# Fitting a minibinder to a mixed protein surface

How do you bind a surface where oily side chains, charged groups and exposed backbone lie side by side? Covering nonpolar atoms is generally favorable, but each polar group that loses its water needs a new partner. That is the problem posed by our site on Trafficking protein particle complex subunit 2-like protein. All structures and binding effects here are computed, and none has been measured.

Here is the target: MTKINFVSLISRDDKPLYIQLFDVGDALGKDDANRFLKYNFLSHMALDVFLLPMSLNLREQQQPQSHDGILLLFIQDEVMVYGMETNNGLKIVVGVGEGEPLLADLKEVFSKLYKVYLRQICNPFTDLEKGEDVLQTKRFDSGVKAIVDAFPAKPVAP

And here is the starting binder, with three helices in 88 residues: GLSPGQMSRREQRELREGIRRFRREFQAQAGDLALELRRLYRRYFESGGDPRIRRRIRAVERKFRRVLERFGLNPRFVIREIERYVRQ

Computed backbone of the complex, before any changes:
Amino acid sequence: MTKINFVSLISRDDKPLYIQLFDVGDALGKDDANRFLKYNFLSHMALDVFLLPMSLNLREQQQPQSHDGILLLFIQDEVMVYGMETNNGLKIVVGVGEGEPLLADLKEVFSKLYKVYLRQICNPFTDLEKGEDVLQTKRFDSGVKAIVDAFPAKPVAP
Amino acid sequence: GLSPGQMSRREQRELREGIRRFRREFQAQAGDLALELRRLYRRYFESGGDPRIRRRIRAVERKFRRVLERFGLNPRFVIREIERYVRQ
Repeated sequence: MTKINFVSLISRDDKPLYIQLFDVGDALGKDDANRFLKYNFLSHMALDVFLLPMSLNLREQQQPQSHDGILLLFIQDEVMVYGMETNNGLKIVVGVGEGEPLLADLKEVFSKLYKVYLRQICNPFTDLEKGEDVLQTKRFDSGVKAIVDAFPAKPVAP
Repeated sequence: GLSPGQMSRREQRELREGIRRFRREFQAQAGDLALELRRLYRRYFESGGDPRIRRRIRAVERKFRRVLERFGLNPRFVIREIERYVRQ
């Protein structure tokens, strides 16, 4: 069954903003440590790959791997890594394991992630001092986790 | 002209192979450190903050950060993920 293994965000200025990992196991054994390192590595490599000139060219040319602006950046170790650049320049990266996701489910994930991000940065009642990172909060972590936990979305009976 | 070039199938294959090799090298260097650090954080929280364990954590973190930086990973994000995991 497909699962999201990580979500990351890159600023319009190409700086990493956010990484959260999922499905890294509960045990303190080598397998859990290896999965933790795998997802950390893949999420960081996705940032670099997304910024490569090749990736920029693919986004501009509407490649066959693109589905409404969503690109398959690469596949590594049974994780499919997808990226999307939003209208305001935010780049969203999602790593999906254990199979190929349905396009509709993936589009919904990217859409919801963008909305949660916009809600978090545009909230006028965020009274954090300037210089405190609003994305590095439990509130934002929970918003992202809720989207990930709902994946893959299952149709409700009509 | 297109300075960011179009990638051939060969160039795409070479990129994927490079990522694979780089990840393998990273895991070989970081694997035991990540495992030890996760176990030390667990012991630290279970002990209620034993300063001897904290000193061991800082020593392992120093080595781990060096490896992470060598491979281009942001240590702040990686260490935060360790803390998230252990506190669950």

## The third helix and an acidic neighbor

We begin with Arg84→Leu, in the binder's third helix, and this mutant ranks lower than the start. The arginine forms a salt bridge with target Asp141, hydrogen-bonds to the backbone of target Ile19 and rests against target Gln20. Leucine can form neither polar link, which may explain the drop, though its own placement is uncertain.

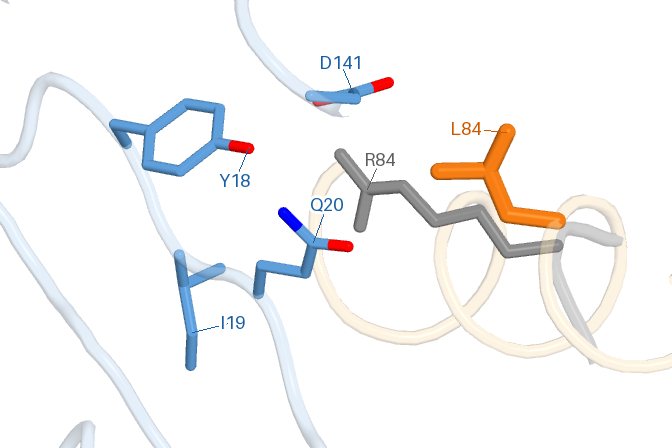
Arg84→Leu near target Tyr18, Ile19, Gln20 and Asp141, with the old side chain gray, the new one orange and the target residues blue. Here and below, any dashes link polar atoms that lie close in one sampled model; some don't hold up in repeat predictions, and the text doesn't count them.

With Arg84→His, the design ranks far lower than the start. Again the model gives no reliable bound arrangement. Histidine is shorter and usually neutral, so it probably cannot replace the link to target Asp141.

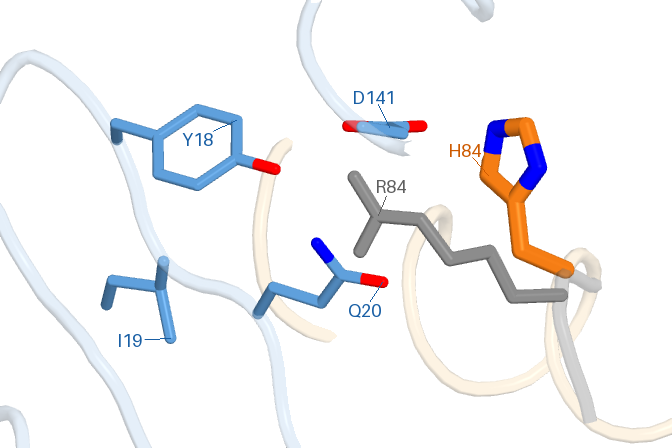
Arg84→His laid onto the earlier design's pose, beside target Ile19, Gln20 and Asp141.

Arg84→Lys preserves the charge, and it is expected to be a weaker binder than the start. Its contacts are uncertain too, but charge alone seems insufficient: arginine's reach and branched hydrogen-bonding tip may both matter. We keep Arg84.

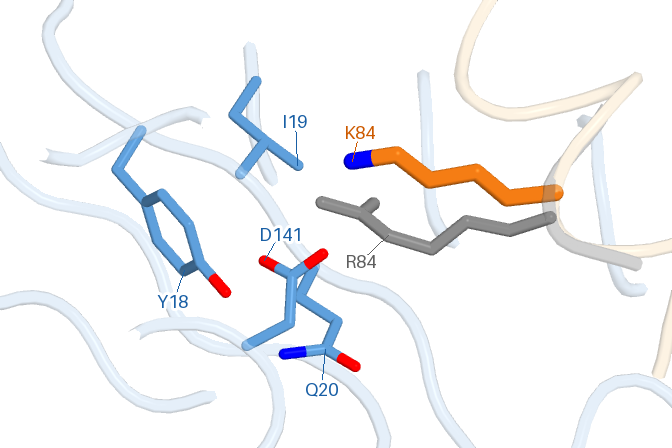
Arg84→Lys superimposed on the earlier design's pose, with target Ile19, Gln20 and Asp141.

## Along the first helix

Now take Arg38→Leu, in the first helix, which ranks far higher. The arginine lies against target Asp32 and Ala33 and hydrogen-bonds to the backbone of that aspartate. Leucine retains just the alanine contact. Why would giving up a hydrogen bond help? Plausibly, a compact nonpolar group costs less to bury here than a flexible, charged one. This becomes the best design so far.

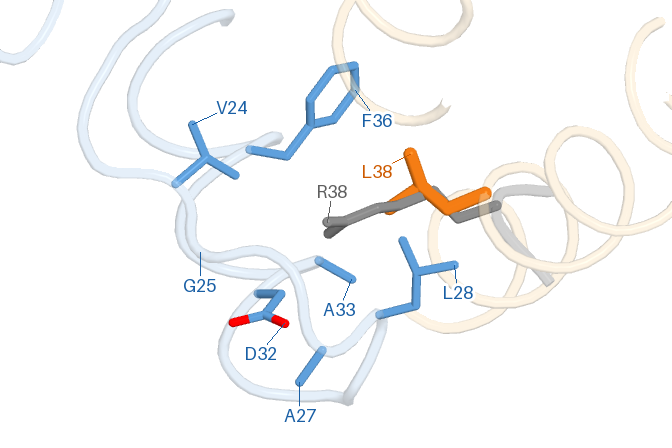
Arg38→Leu among target residues including Leu28, Asp32, Ala33 and Phe36.

Adding Arg23→Leu in the same helix gives a mutant that is superior by the score. The salt bridge to target Asp77 goes, as does binder Gln27's hydrogen bond to target Asn34. Leucine, however, stays against target Phe41 and also meets target Lys38. An aromatic ring and lysine's hydrocarbon stem probably suit a nonpolar neighbor. We carry both leucines forward.

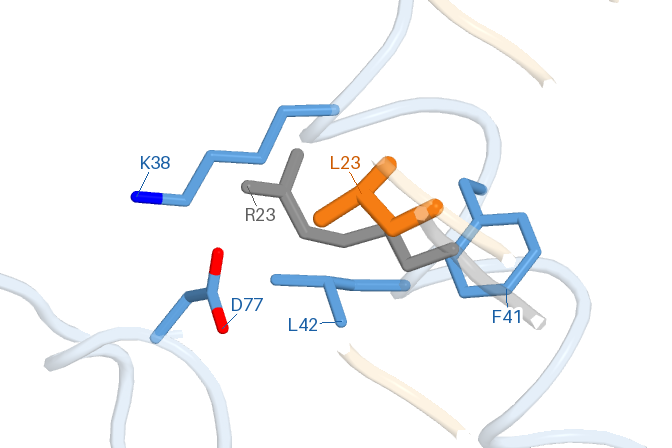
Arg23→Leu with target Lys38, Phe41, Leu42 and Asp77.

One turn away, Ile19→Leu ranks about level with the best design so far. Isoleucine nestles against target Phe41, Met45 and Gln76, whereas leucine only grazes them. The looser fit carries no clear penalty, which the contacts do not explain. The binder keeps Ile19.

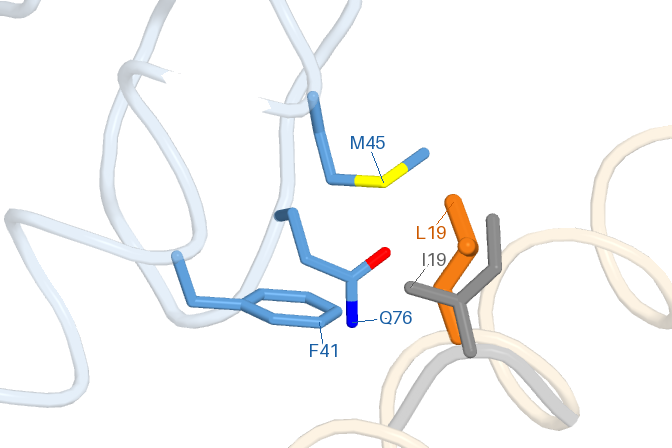
Binder Ile19→Leu facing target Phe41, Met45 and Gln76.

## Against the target's strands

Back on the third helix, Phe77→His leaves the ranking essentially unchanged. Phenylalanine spans target Pro16, Leu17, Tyr18 and Ile19, while histidine covers only the first two. Other contacts shift as well, and new backbone hydrogen bonds from binder Phe71 and Gly72 to target His44 may compensate. Phe77 stays.

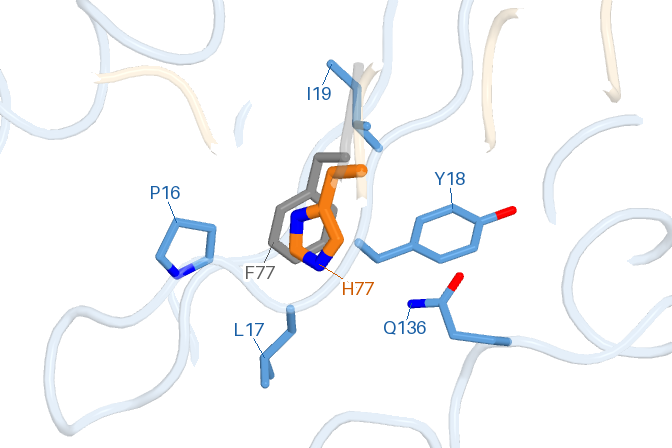
Phe77→His beside target Pro16, Leu17, Tyr18 and Ile19.

Arg16→Glu reverses a charge in the first helix, and by the model this mutant is more likely to bind. With arginine, the position offers a backbone hydrogen bond to target Gln76. Glutamate settles against target Phe74 and Ile75 and hydrogen-bonds to the latter's backbone. Meanwhile binder Arg20 takes over the bond to Gln76, and binder Leu15 reaches target Val49. A few contacts are lost elsewhere, but the helix seems better seated. This is now the best design so far.

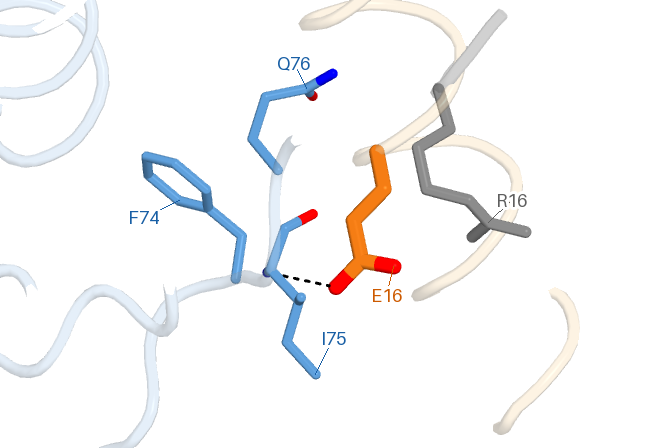
Arg16→Glu alongside target Phe74, Ile75 and Gln76.

## The binder's loops and the rim

In the loop before the third helix, Leu73→Trp ranks worse. Both residues touch target Asn40, Phe41 and His44, so the local contacts offer no clear reason. Farther off, binder Glu16 leaves target Phe74 and binder Gln6 meets target Leu58, suggesting that the bulky ring shifts the binder. We retain Leu73.

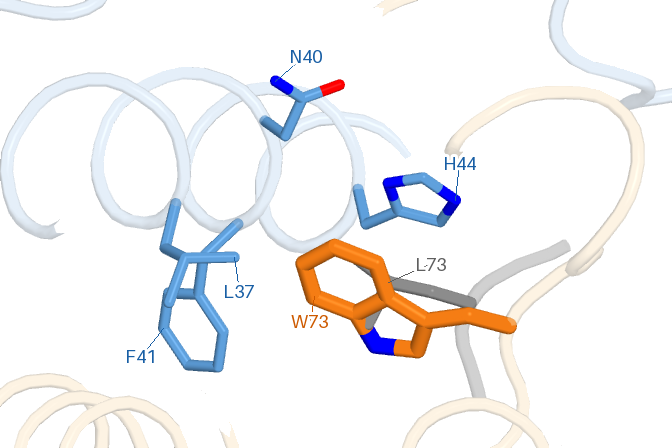
Leu73→Trp with target Leu37, Asn40, Phe41 and His44.

Glu11→Tyr, early in the first helix, ranks much the same as the best design so far. Tyrosine leans on target Met54, which glutamate hardly reaches. Extra contact at this edge apparently adds little, and the substitution is set aside.

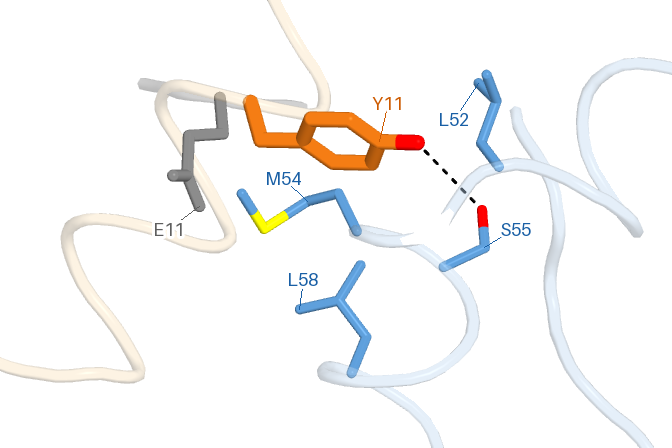
Glu11→Tyr near target Leu52, Met54, Ser55 and Leu58.

For Arg76→Lys, in the third helix, the ranking also holds steady. A glancing contact with target Glu132 gives way to a salt bridge with target Asp133. Water may compete well enough here to leave little net benefit, so Arg76 remains.

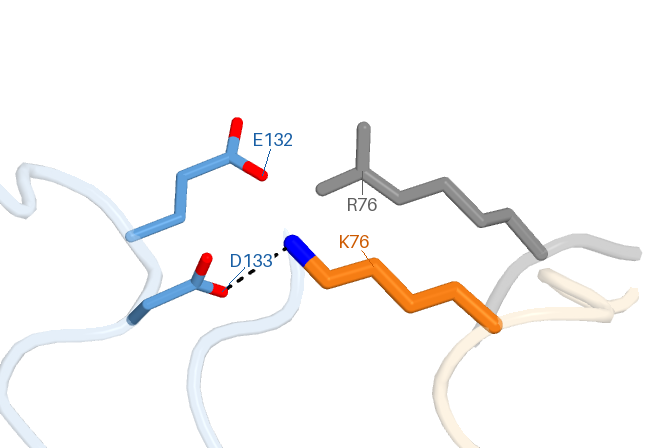
Arg76→Lys beside target Glu132 and Asp133.

Gly5→Glu, in the binder's opening loop, is comparable by the score. Glycine only skims target Leu58 and Gln61, and glutamate finds no lasting partner. The position appears peripheral, and we keep glycine.

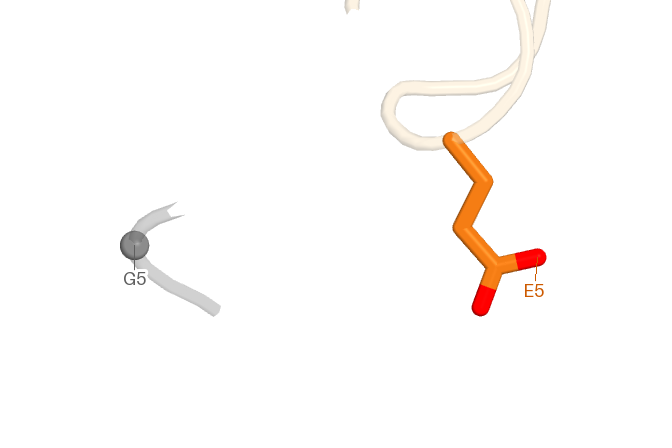
Gly5→Glu with the old binder laid onto the new pose and no target residue close enough to draw.

## Around the target's Leu28 loop

We return to binder position 38 with Leu38→Asp, which is expected to be a weaker binder. In the best design so far, leucine touches both target Leu28 and Ala33. Aspartate holds only Leu28, and binder Arg39 loses its hydrogen bond to that residue's backbone. Leucine has now outranked a residue of each charge, suggesting that this patch prefers a nonpolar partner. Leu38 stays.

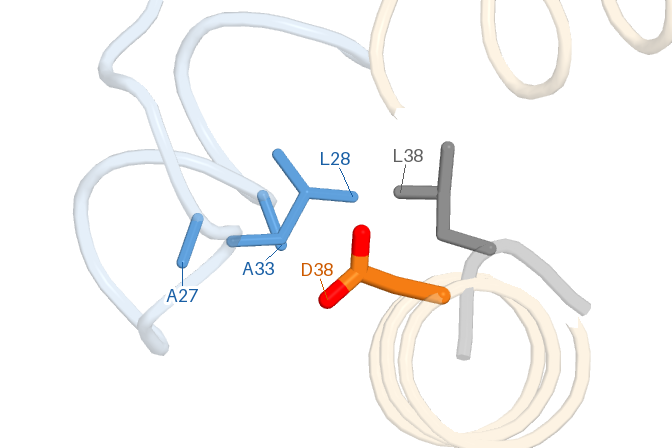
Leu38→Asp facing target Ala27, Leu28 and Ala33.

Nearby on the first helix, Leu35→Val makes no real difference to the ranking. The shorter valine loses target Gly29 but still meets target Lys30 and Ala33, which seems to be enough. We continue with leucine.

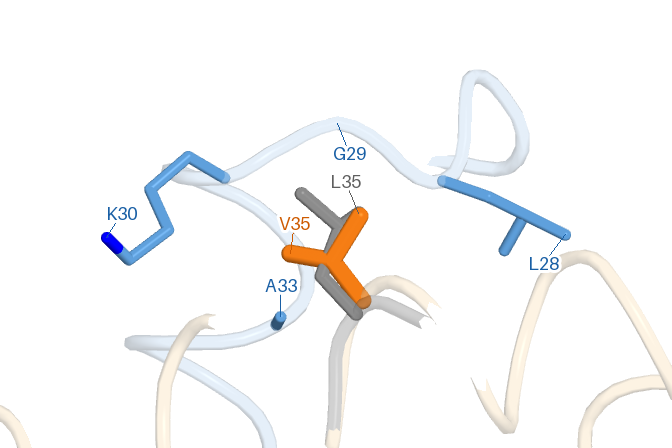
Leu35→Val next to target Gly29, Lys30 and Ala33.

With Tyr85→Ser, in the third helix, the mutant is about as likely to bind, by the model. Tyrosine hydrogen-bonds to the backbone of target Val24 and Gly25 and lies against target Val24 and Leu28. Serine makes no persistent contact. Gains elsewhere, including binder Arg39 against target Leu28 and binder Val78 against target Asn40, may offset the loss. Tyr85 is retained.

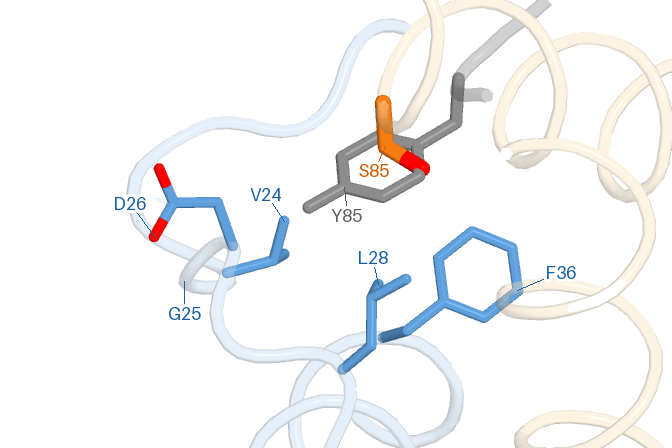
Tyr85→Ser with target Val24, Gly25, Asp26 and Leu28.

## The interface as a whole

The best design overall combines Arg38→Leu, Arg23→Leu and Arg16→Glu. It ranks far higher than the start, and its interface is predicted with confidence.

Its sequence is: GLSPGQMSRREQRELEEGIRRFLREFQAQAGDLALELLRLYRRYFESGGDPRIRRRIRAVERKFRRVLERFGLNPRFVIREIERYVRQ

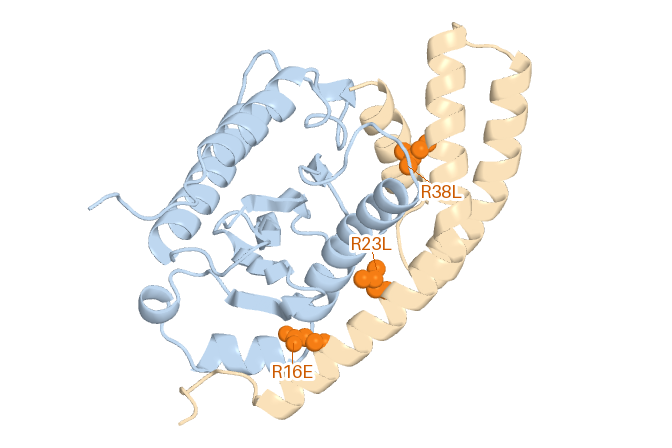
The final complex, with the target pale blue, the binder pale orange and the side chains that differ from the start as orange spheres.

So what does this target want? The predictions favor leucine at binder position 38, against target Leu28 and Ala33, and at 23, against target Lys38 and Phe41. They favor glutamate at 16, beside the target strand carrying Phe74 and Ile75, and arginine at 84, paired with target Asp141. In the modelled core, binder Phe22, Phe26 and Phe64 together cover target Leu37 and Phe41, although no mutant tests them.

The predictions tolerate the substitutions tried at binder positions 5, 11, 19, 35, 76, 77 and 85, even where contacts come or go. They argue against a charge at 38, tryptophan's bulk in place of leucine at 73, and replacing Arg84, even with another positive side chain.